The site on exodeoxyribonuclease 7 small subunit from Chloroflexota posed a problem of mixed chemistry. Its helices present leucine, valine, alanine and tyrosine side chains interspersed with acidic and amide groups, so a binder has to cover nonpolar surface while leaving the polar groups a partner or access to water. Every structure and binding outcome described here came from computation, and none from experiment.

Target sequence: MTAQSPVESYEHLYARLQEVVARLEAGELPLEETLQLYEQGVRLAAECQRLLDAAELRVRQLSAVDPGIDLFA

The starting minibinder had 75 residues and met the target with two helices, the first rich in arginine.

Starting sequence: RRRRRRRRRRYRRALRRIIARFIRILKRYKKRLEEEIRRVEGSGGGDPELLKVLKRLERAFDRYISELEEILEEV

Modelled complex:
């Protein structure tokens, strides 16, 4: 599983969040679809935050054992 | 060393900005929804099923705005 970099996962989810927000901003969706996009967007934002926090925690742990490792490098 | 720390700060700033924009969009829709609810209630004898749907949607927007505001505070 070589594609599990937190940066790659974060950028993927952030791009999806940008798409959700853009669709909502356009404002031409049925009411039910709009609600589903809002819920999806909230989940994407929470996941983006969790990935950034997890990457910072992992850097701190790796720096204690192997200084110089930076998952966002 | 500074370049890596600047990149993480950039990611957090970008995330804060998109979340703040999302909150503004939700608040705009909520305001329009509140106006529609008042219109339906004020006309007297409006469709009660429509009013139930509108009020459920208003509560959903409130939940989403609150959740996004909490995320924004933690980012």
């Amino acid at each position: 599983m070589t594609a599990q970099s937190p940066v790659e996962s974060y950028e993927h989810l952030y791009a999806r969040l940008q798409e959700v927000v853009a669709r909502l901003e356009a404002g031409e969706l049925p009411l039910e679809e709009t609600l589903q996009l809002y819920e999806q967007g909230v989940r994407l934002a929470a996941e983006c935050q969790r990935l950034l926090d997890a990457a910072e925690l992992r850097v701190r742990q790796l720096s204690a054992v192997d200084p110089g490792i930076d998952l966002f490098a | 060393r500074r370049r890596r720390r600047r990149r993480r700060r950039r990611y957090r700033r970008a995330l804060r900005r998109i979340i703040a924009r999302f909150i503004r969009i939700l608040k705009r829709y909520k305001k329009r929804l509140e106006e529609e609810i008042r219109r339906v209630e004020g006309s007297g004898g409006g469709d009660p099923e429509l009013l139930k749907v509108l009020k459920r949607l208003e509560r959903a927007f409130d939940r989403y705005i609150s959740e996004l505001e909490e995320i924004l505070e933690e980012v």

Each design was made from the parent sequence, meaning the best one found up to that point.

Once Leu57Asp was introduced, the binder was predicted to hold the target far more tightly. Leu57, in the second helix, had rested against target Leu31 and Leu35, and the aspartate kept only Leu35. Elsewhere, binder Phe61 gained contact with target Leu35, and binder Tyr29 with target Thr34. A polar residue here may have let the neighbouring side chains settle better, although the contacts hardly explained so large a gain. This design became the parent sequence.

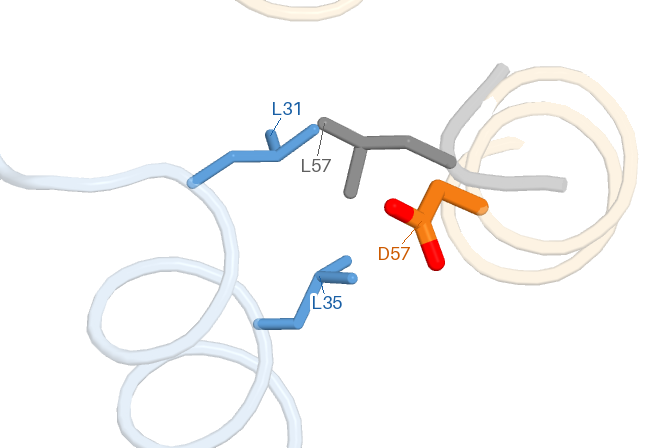
Leu57Asp beside target Leu31 and Leu35, with the old side chain in gray, the new one in orange and the target residues in blue. Only one of the repeated predictions is pictured each time, with dashes for its possible hydrogen bonds; the text follows the consensus of the predictions, so the two can differ.

With Ala14Asp+Tyr29Gln, predicted binding improved. In the first helix, Asp14 lay against target Tyr14 as the alanine had, and added a hydrogen bond to it involving the backbone. Gln29 stayed on target Tyr38 but gave up the tyrosine's contact with target Thr34 and its hydrogen bonds to the backbone of Leu24 and Gly27. Neither change could be credited separately, and both were carried forward into the parent sequence.

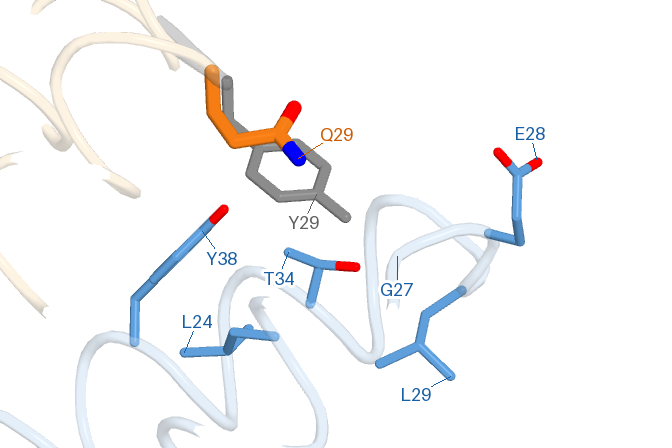
Tyr29Gln with target Leu24, Gly27, Thr34 and Tyr38 among the surrounding residues.

Edited by Ala60Arg, the binder was expected to bind about as strongly as before. Ala60, in the second helix, had no lasting contact with the target, and the much longer arginine only grazed target Leu35. The position seemed peripheral, and the parent sequence was kept.

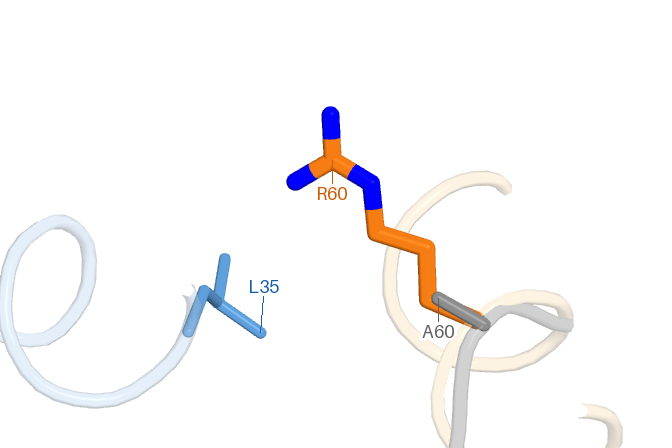
Ala60Arg shown with target Leu35.

Set against the parent sequence, Phe61Trp underperformed in the prediction. Phe61, in the second helix, sat on target Leu35 and Tyr38. Tryptophan kept both and reached Leu31, while binder Leu15 picked up target Gln49. The wider contact did not account for the loss, though the bulkier indole may have fitted less comfortably between the helices. Phenylalanine stayed.

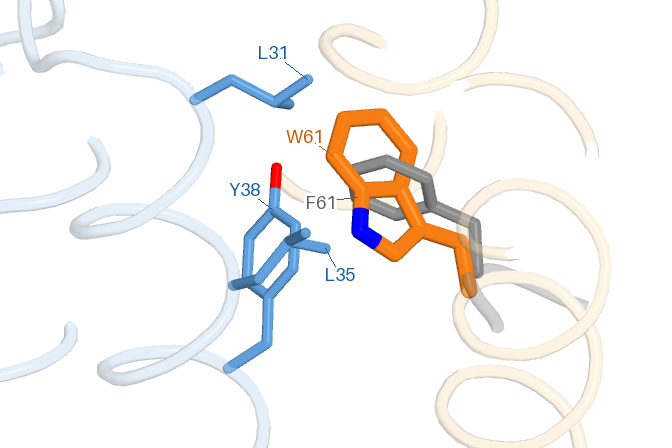
Phe61Trp among target Leu31, Leu35 and Tyr38.

With Tyr11Arg in place, the modelled binder held the target much as before. Tyr11, in the first helix, touched target Tyr10, Glu11 and Leu52, with a backbone hydrogen bond to Tyr10 and a hydrogen bond to Glu11. Arginine preserved the Tyr10 and Leu52 interactions, reached Val7 and formed a salt bridge with Glu11. Its long stem and polar tip apparently did the same job as the ring and hydroxyl. The change was not kept.

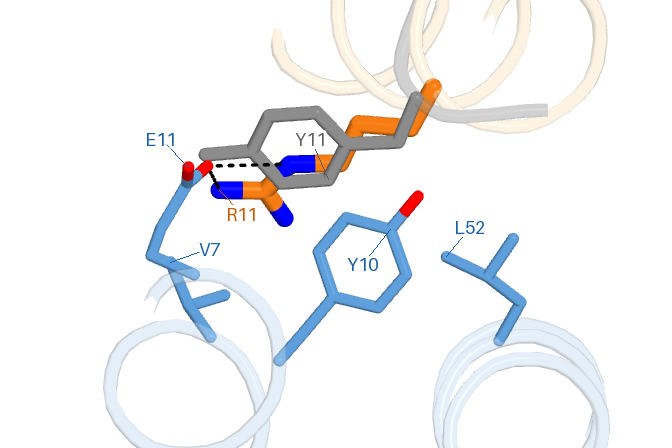
Tyr11Arg with target Val7, Tyr10, Glu11 and Leu52.

For Ile25Leu+Ala60Arg, computed binding was essentially unaffected. Leucine at position 25 of the first helix covered target Leu24 and Glu25 just as isoleucine had, and Arg60 again only brushed target Leu35. A new contact between binder Ile18 and target Gln18 brought no evident benefit, so the parent sequence stood.

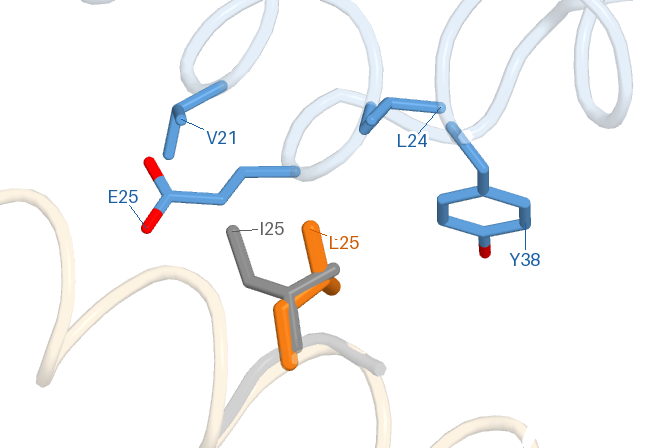
Ile25Leu near target Val21, Leu24, Glu25 and Tyr38.

When the binder carried Leu26Gln+Asp57Glu, it was predicted to bind about as strongly. Gln26, in the first helix, retained the leucine's contact with target Tyr38. Asp57 only skimmed target Leu31 and Leu35 in the parent sequence, whereas the longer Glu57 leaned on Leu31. Binder Ile25 gained target Tyr38, and binder Arg8 lost target Val59. Either acidic side chain appeared acceptable at position 57, and neither change was retained.

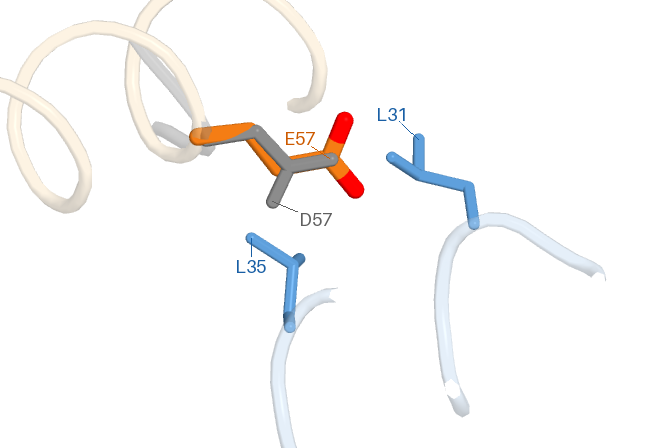
Asp57Glu alongside target Leu31 and Leu35.

The pair Arg8Asp+Glu67Phe roughly matched the parent sequence in predicted binding. Arg8, early in the first helix, had made a salt bridge with target Glu56 and touched Val59, while aspartate made no persistent contact. In the second helix, Phe67 kept the glutamate's contact with target Val42 and added Ala46. The added nonpolar contact may have offset the lost charge pair, or both may have mattered little. The pair was set aside.

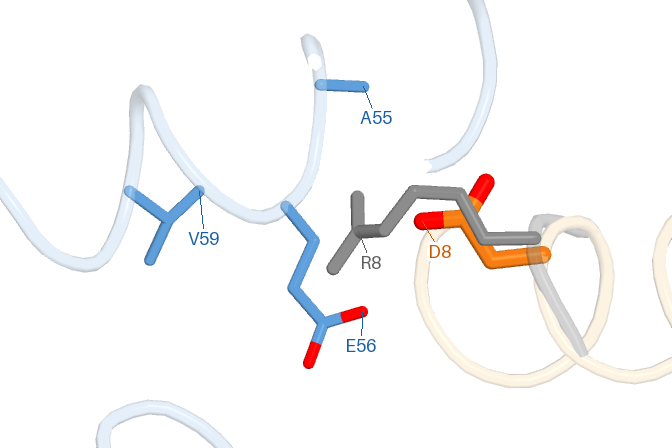
Arg8Asp with target Ala55, Glu56 and Val59.

Once Ile25Leu was made alone, the binder was expected to hold the target much as before. Both isomers lay against target Leu24 and Glu25, which suggested that this patch was indifferent to where the side chain branched. The parent sequence kept isoleucine.

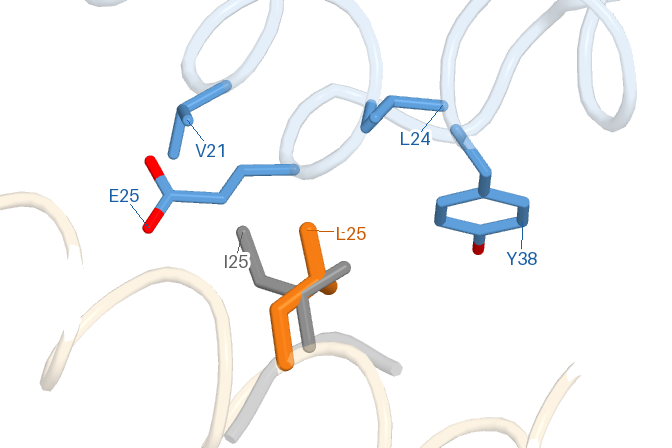
Ile25Leu shown with target Val21, Leu24, Glu25 and Tyr38.

In the case of Ile71Met, modelled binding hardly moved. Near the end of the second helix, methionine covered the same target residues as isoleucine, namely Ala45, Ala46 and Gln49. Binder Leu15 also gained target Gln49 and Leu52. A flexible nonpolar chain seemed an adequate substitute over these small alanines, but it offered no advantage and was not adopted.

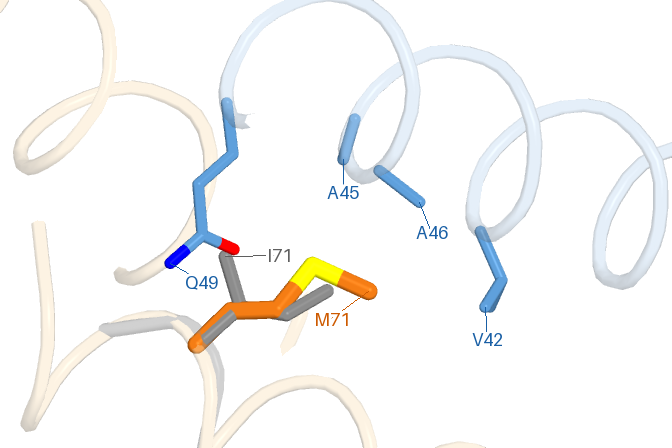
Ile71Met among target Val42, Ala45, Ala46 and Gln49.

Changed by Arg21Ile+Tyr64Phe, the binder was computed to bind about as strongly as the parent sequence. Arg21, in the first helix, had lain on target Val21 and paired with Glu25; isoleucine lost the salt bridge and scarcely reached Val21. In the second helix, Phe64 kept the tyrosine's contacts with target Tyr38, Glu39 and Val42. Neither that salt bridge nor the hydroxyl at position 64 looked essential. The parent sequence was unchanged.

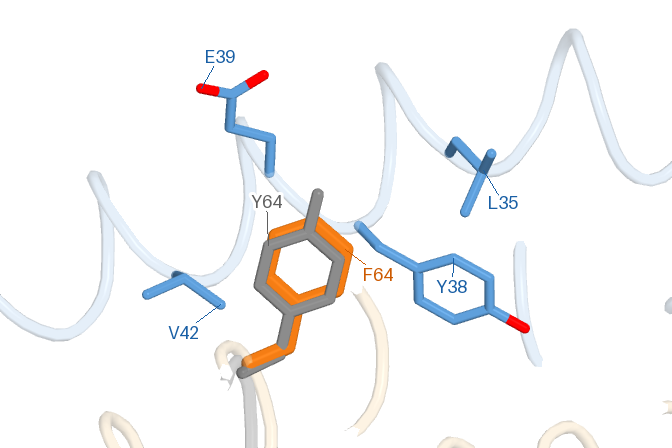
Tyr64Phe beside target Leu35, Tyr38, Glu39 and Val42.

Compared with the parent sequence, Phe22Val came out about level in the prediction. Phe22, in the first helix, spanned target Val21, Leu24, Tyr38, Gly41 and Val42, whereas valine made only glancing contact with Val21. Binder Leu15, Ile18 and Ile25 gained target Gln49, Gln18 and Tyr38, respectively, and binder Arg8 lost target Val59. The neighbours may have compensated, but the contacts did not really explain why losing the ring cost so little. Phe22 was retained.

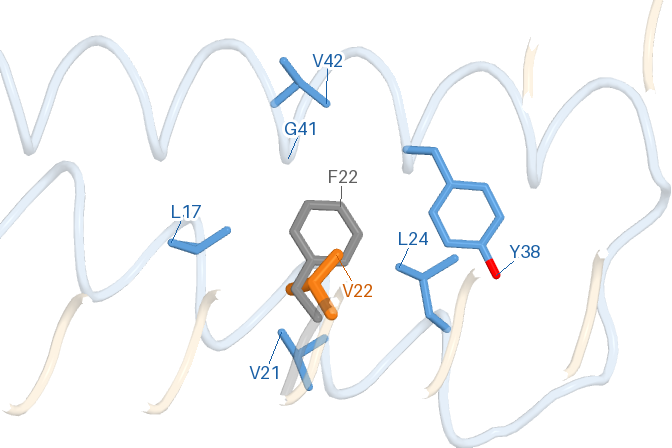
Phe22Val surrounded by target Leu17, Val21, Leu24, Tyr38, Gly41 and Val42.

After Asp57Val+Tyr64His, the binder was predicted to hold the target far more loosely. Val57 settled on target Leu31 and Leu35, as the starting leucine had. His64 kept target Glu39 and Val42 but lost Tyr38, and binder Leu15 gained target Tyr14. A nonpolar residue at position 57 may have undone the earlier gain, and the smaller, more polar ring at 64 may have covered its patch poorly. The two effects could not be separated, and both changes were dropped.

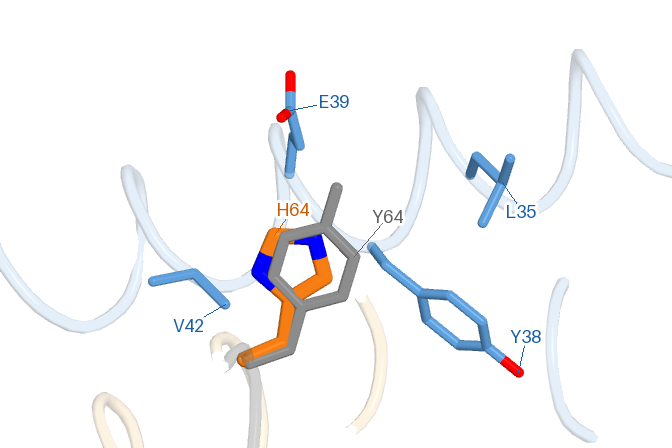
Tyr64His with target Leu35, Tyr38, Glu39 and Val42.

With Leu15Tyr+Leu68Val, predicted binding suffered. Leu15, in the first helix, touched target Cys48; tyrosine also reached Tyr10, Gln49 and Leu52 and made a hydrogen bond to the backbone of Ala45. In the second helix, the shorter Val68 still met target Val42. The salt bridge to target Glu56 passed from binder Arg8 to Arg12, and binder Ile18 and Ile25 gained contacts, but binder Tyr11 lost target Leu52 and binder Val75 lost target Gln49. The large ring may have displaced its neighbours, or valine may have filled its space less well. Both leucines stayed.

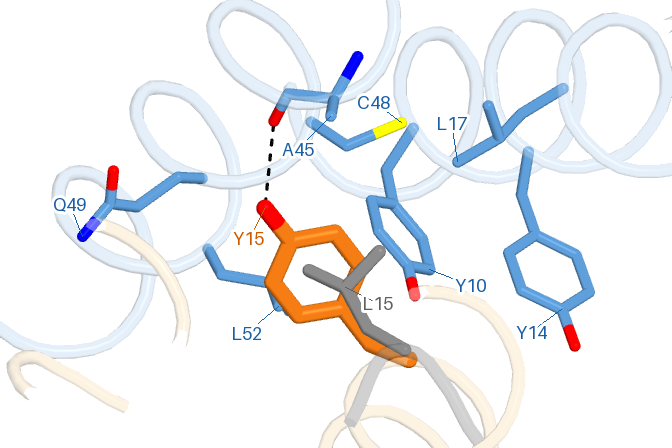
Leu15Tyr with nearby target residues including Tyr10, Ala45, Cys48, Gln49 and Leu52.

Edited by Asp14Ile+Ile71Leu, the binder was expected to bind far less strongly. Ile14 remained against target Tyr14 but lacked the backbone hydrogen bond, and nearby binder Tyr11 lost its packing against target Glu11. Leu71 kept target Ala45, Ala46 and Gln49. The visible losses clustered around position 14, which made it the likelier cause, although a poorer fit of leucine at 71 could not be excluded. The design was discarded.

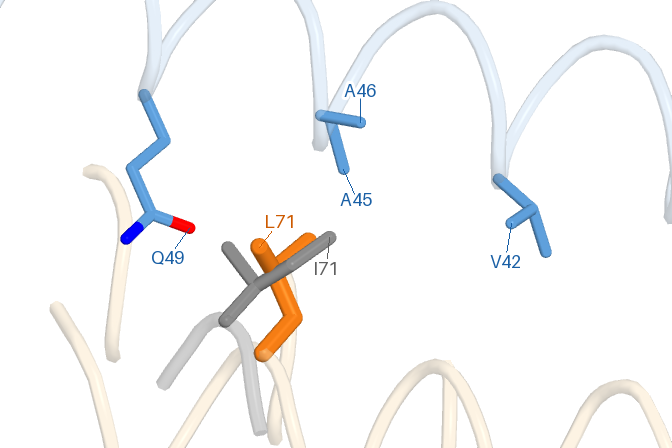
Ile71Leu near target Val42, Ala45, Ala46 and Gln49.

The single change Arg21Gln stood about even with the parent sequence in computed binding. Glutamine stayed on target Val21 and lost the salt bridge to Glu25, which binder Arg28 took over. With another arginine two turns along the helix, the charge at position 21 appeared replaceable. The change was not carried forward.

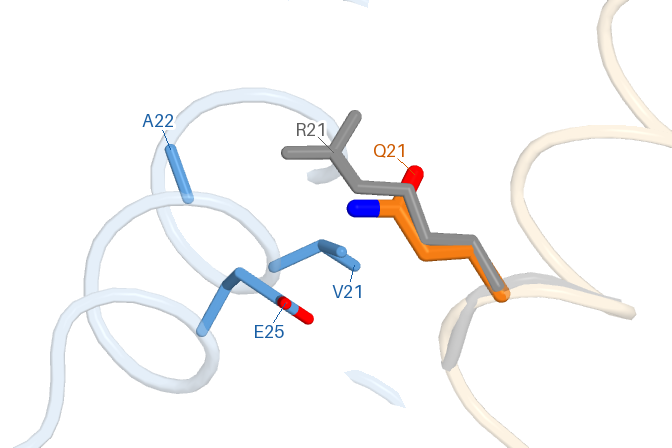
Arg21Gln beside target Val21, Ala22 and Glu25.

Once Phe22Ile+Ile71Tyr was introduced, the modelled binder held the target far more loosely. Ile22 kept target Val21 and Tyr38 but lost Leu24, Gly41 and Val42, while Tyr71 kept target Ala46 and Gln49 but lost Ala45. Binder Leu15, Ile18 and Ile25 made the same new contacts as with Phe22Val. Because valine had been tolerated at 22, suspicion fell more on the bulky tyrosine over the target's alanines, though neither change was tested alone. The parent sequence stood.

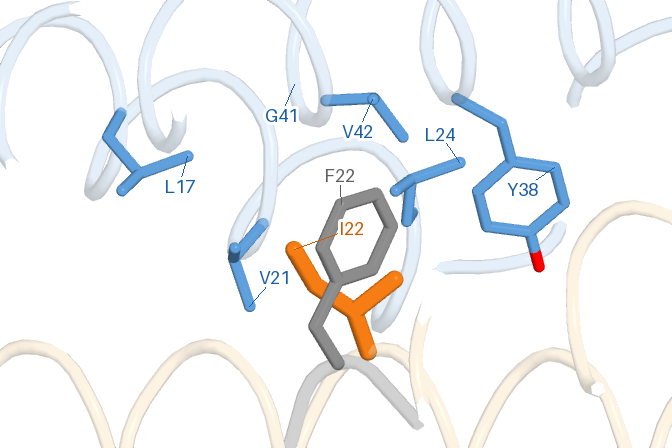
Phe22Ile among target Leu17, Val21, Leu24, Tyr38, Gly41 and Val42.

As for Ile18Leu, predicted binding was about the same. In the first helix, leucine kept the isoleucine's contacts with target Tyr14, Leu17 and Val21 and added Gln18. Binder Leu15 and Phe22 gained target Tyr14 and Leu17, respectively, while binder Tyr11 lost packing against target Glu11. This largely nonpolar patch seemed to accept either isomer, and isoleucine remained.

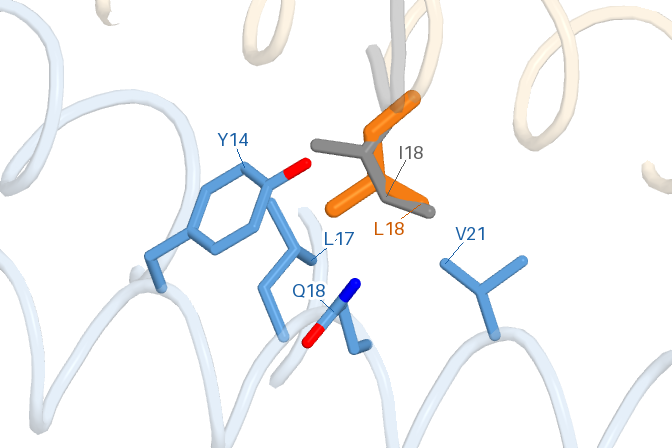
Ile18Leu with target Tyr14, Leu17, Gln18 and Val21.

When the binder carried Glu74Tyr, it was expected to bind about as strongly as before. Glu74, at the end of the second helix, had made a hydrogen bond to target Gln49, which the tyrosine only brushed. That bond probably contributed little, as is common at an interface edge where water competes. The change was not kept.

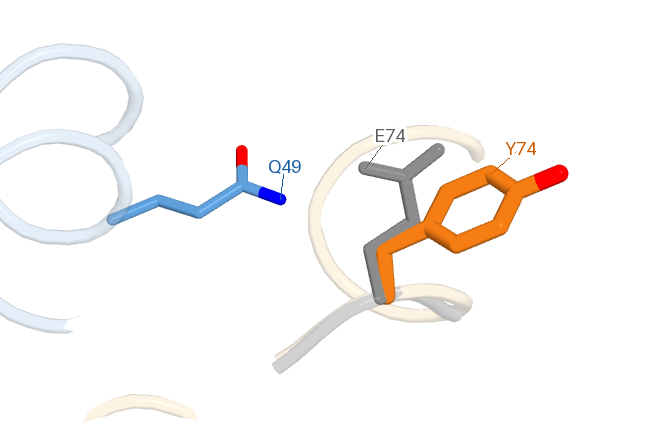
Glu74Tyr shown with target Gln49.

The best design overall was Ala14Asp+Tyr29Gln+Leu57Asp. It was predicted to bind far better than the starting sequence, and its interface was modelled with confidence.

Final sequence: RRRRRRRRRRYRRDLRRIIARFIRILKRQKKRLEEEIRRVEGSGGGDPELLKVLKRDERAFDRYISELEEILEEV

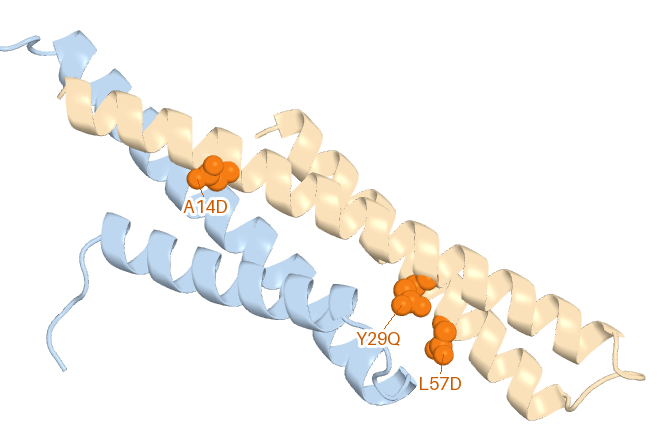
The whole final complex, with the target in pale blue, the binder in pale orange and the side chains that differ from the start as orange spheres.

Taken together, the predictions favored a nonpolar core with polar residues around it. On the binder's first helix, Leu15, Ile18, Ile19, Phe22, Ile25 and Leu26 covered a surface that included target Tyr14, Val21, Leu24, Tyr38, Ala45 and Cys48. On the second, Phe61, Tyr64, Leu68 and Ile71 followed the target from Leu35 to Gln49. The favored side chains were phenylalanine at 61, tyrosine or phenylalanine at 64, isoleucine or methionine at 71, and isoleucine or leucine at 18 and 25, while position 22 tolerated valine. The clearest gain came from aspartate in place of leucine at binder position 57, where glutamate also seemed acceptable, and Asp14 with Gln29 helped as a pair. Binder Arg8, Arg12 and Arg21 paired with target Glu56, Asp53 and Glu25, though designs without Arg8 or Arg21 held level.

The predictions disfavored tryptophan at 61 and a return to leucine at 57. They also disfavored Val57 with His64, Tyr15 with Val68, Ile14 with Leu71, and Ile22 with Tyr71, in each case as a pair. Touching more of the target was not enough to improve predicted binding, and no larger side chain tried in the core yielded a better design.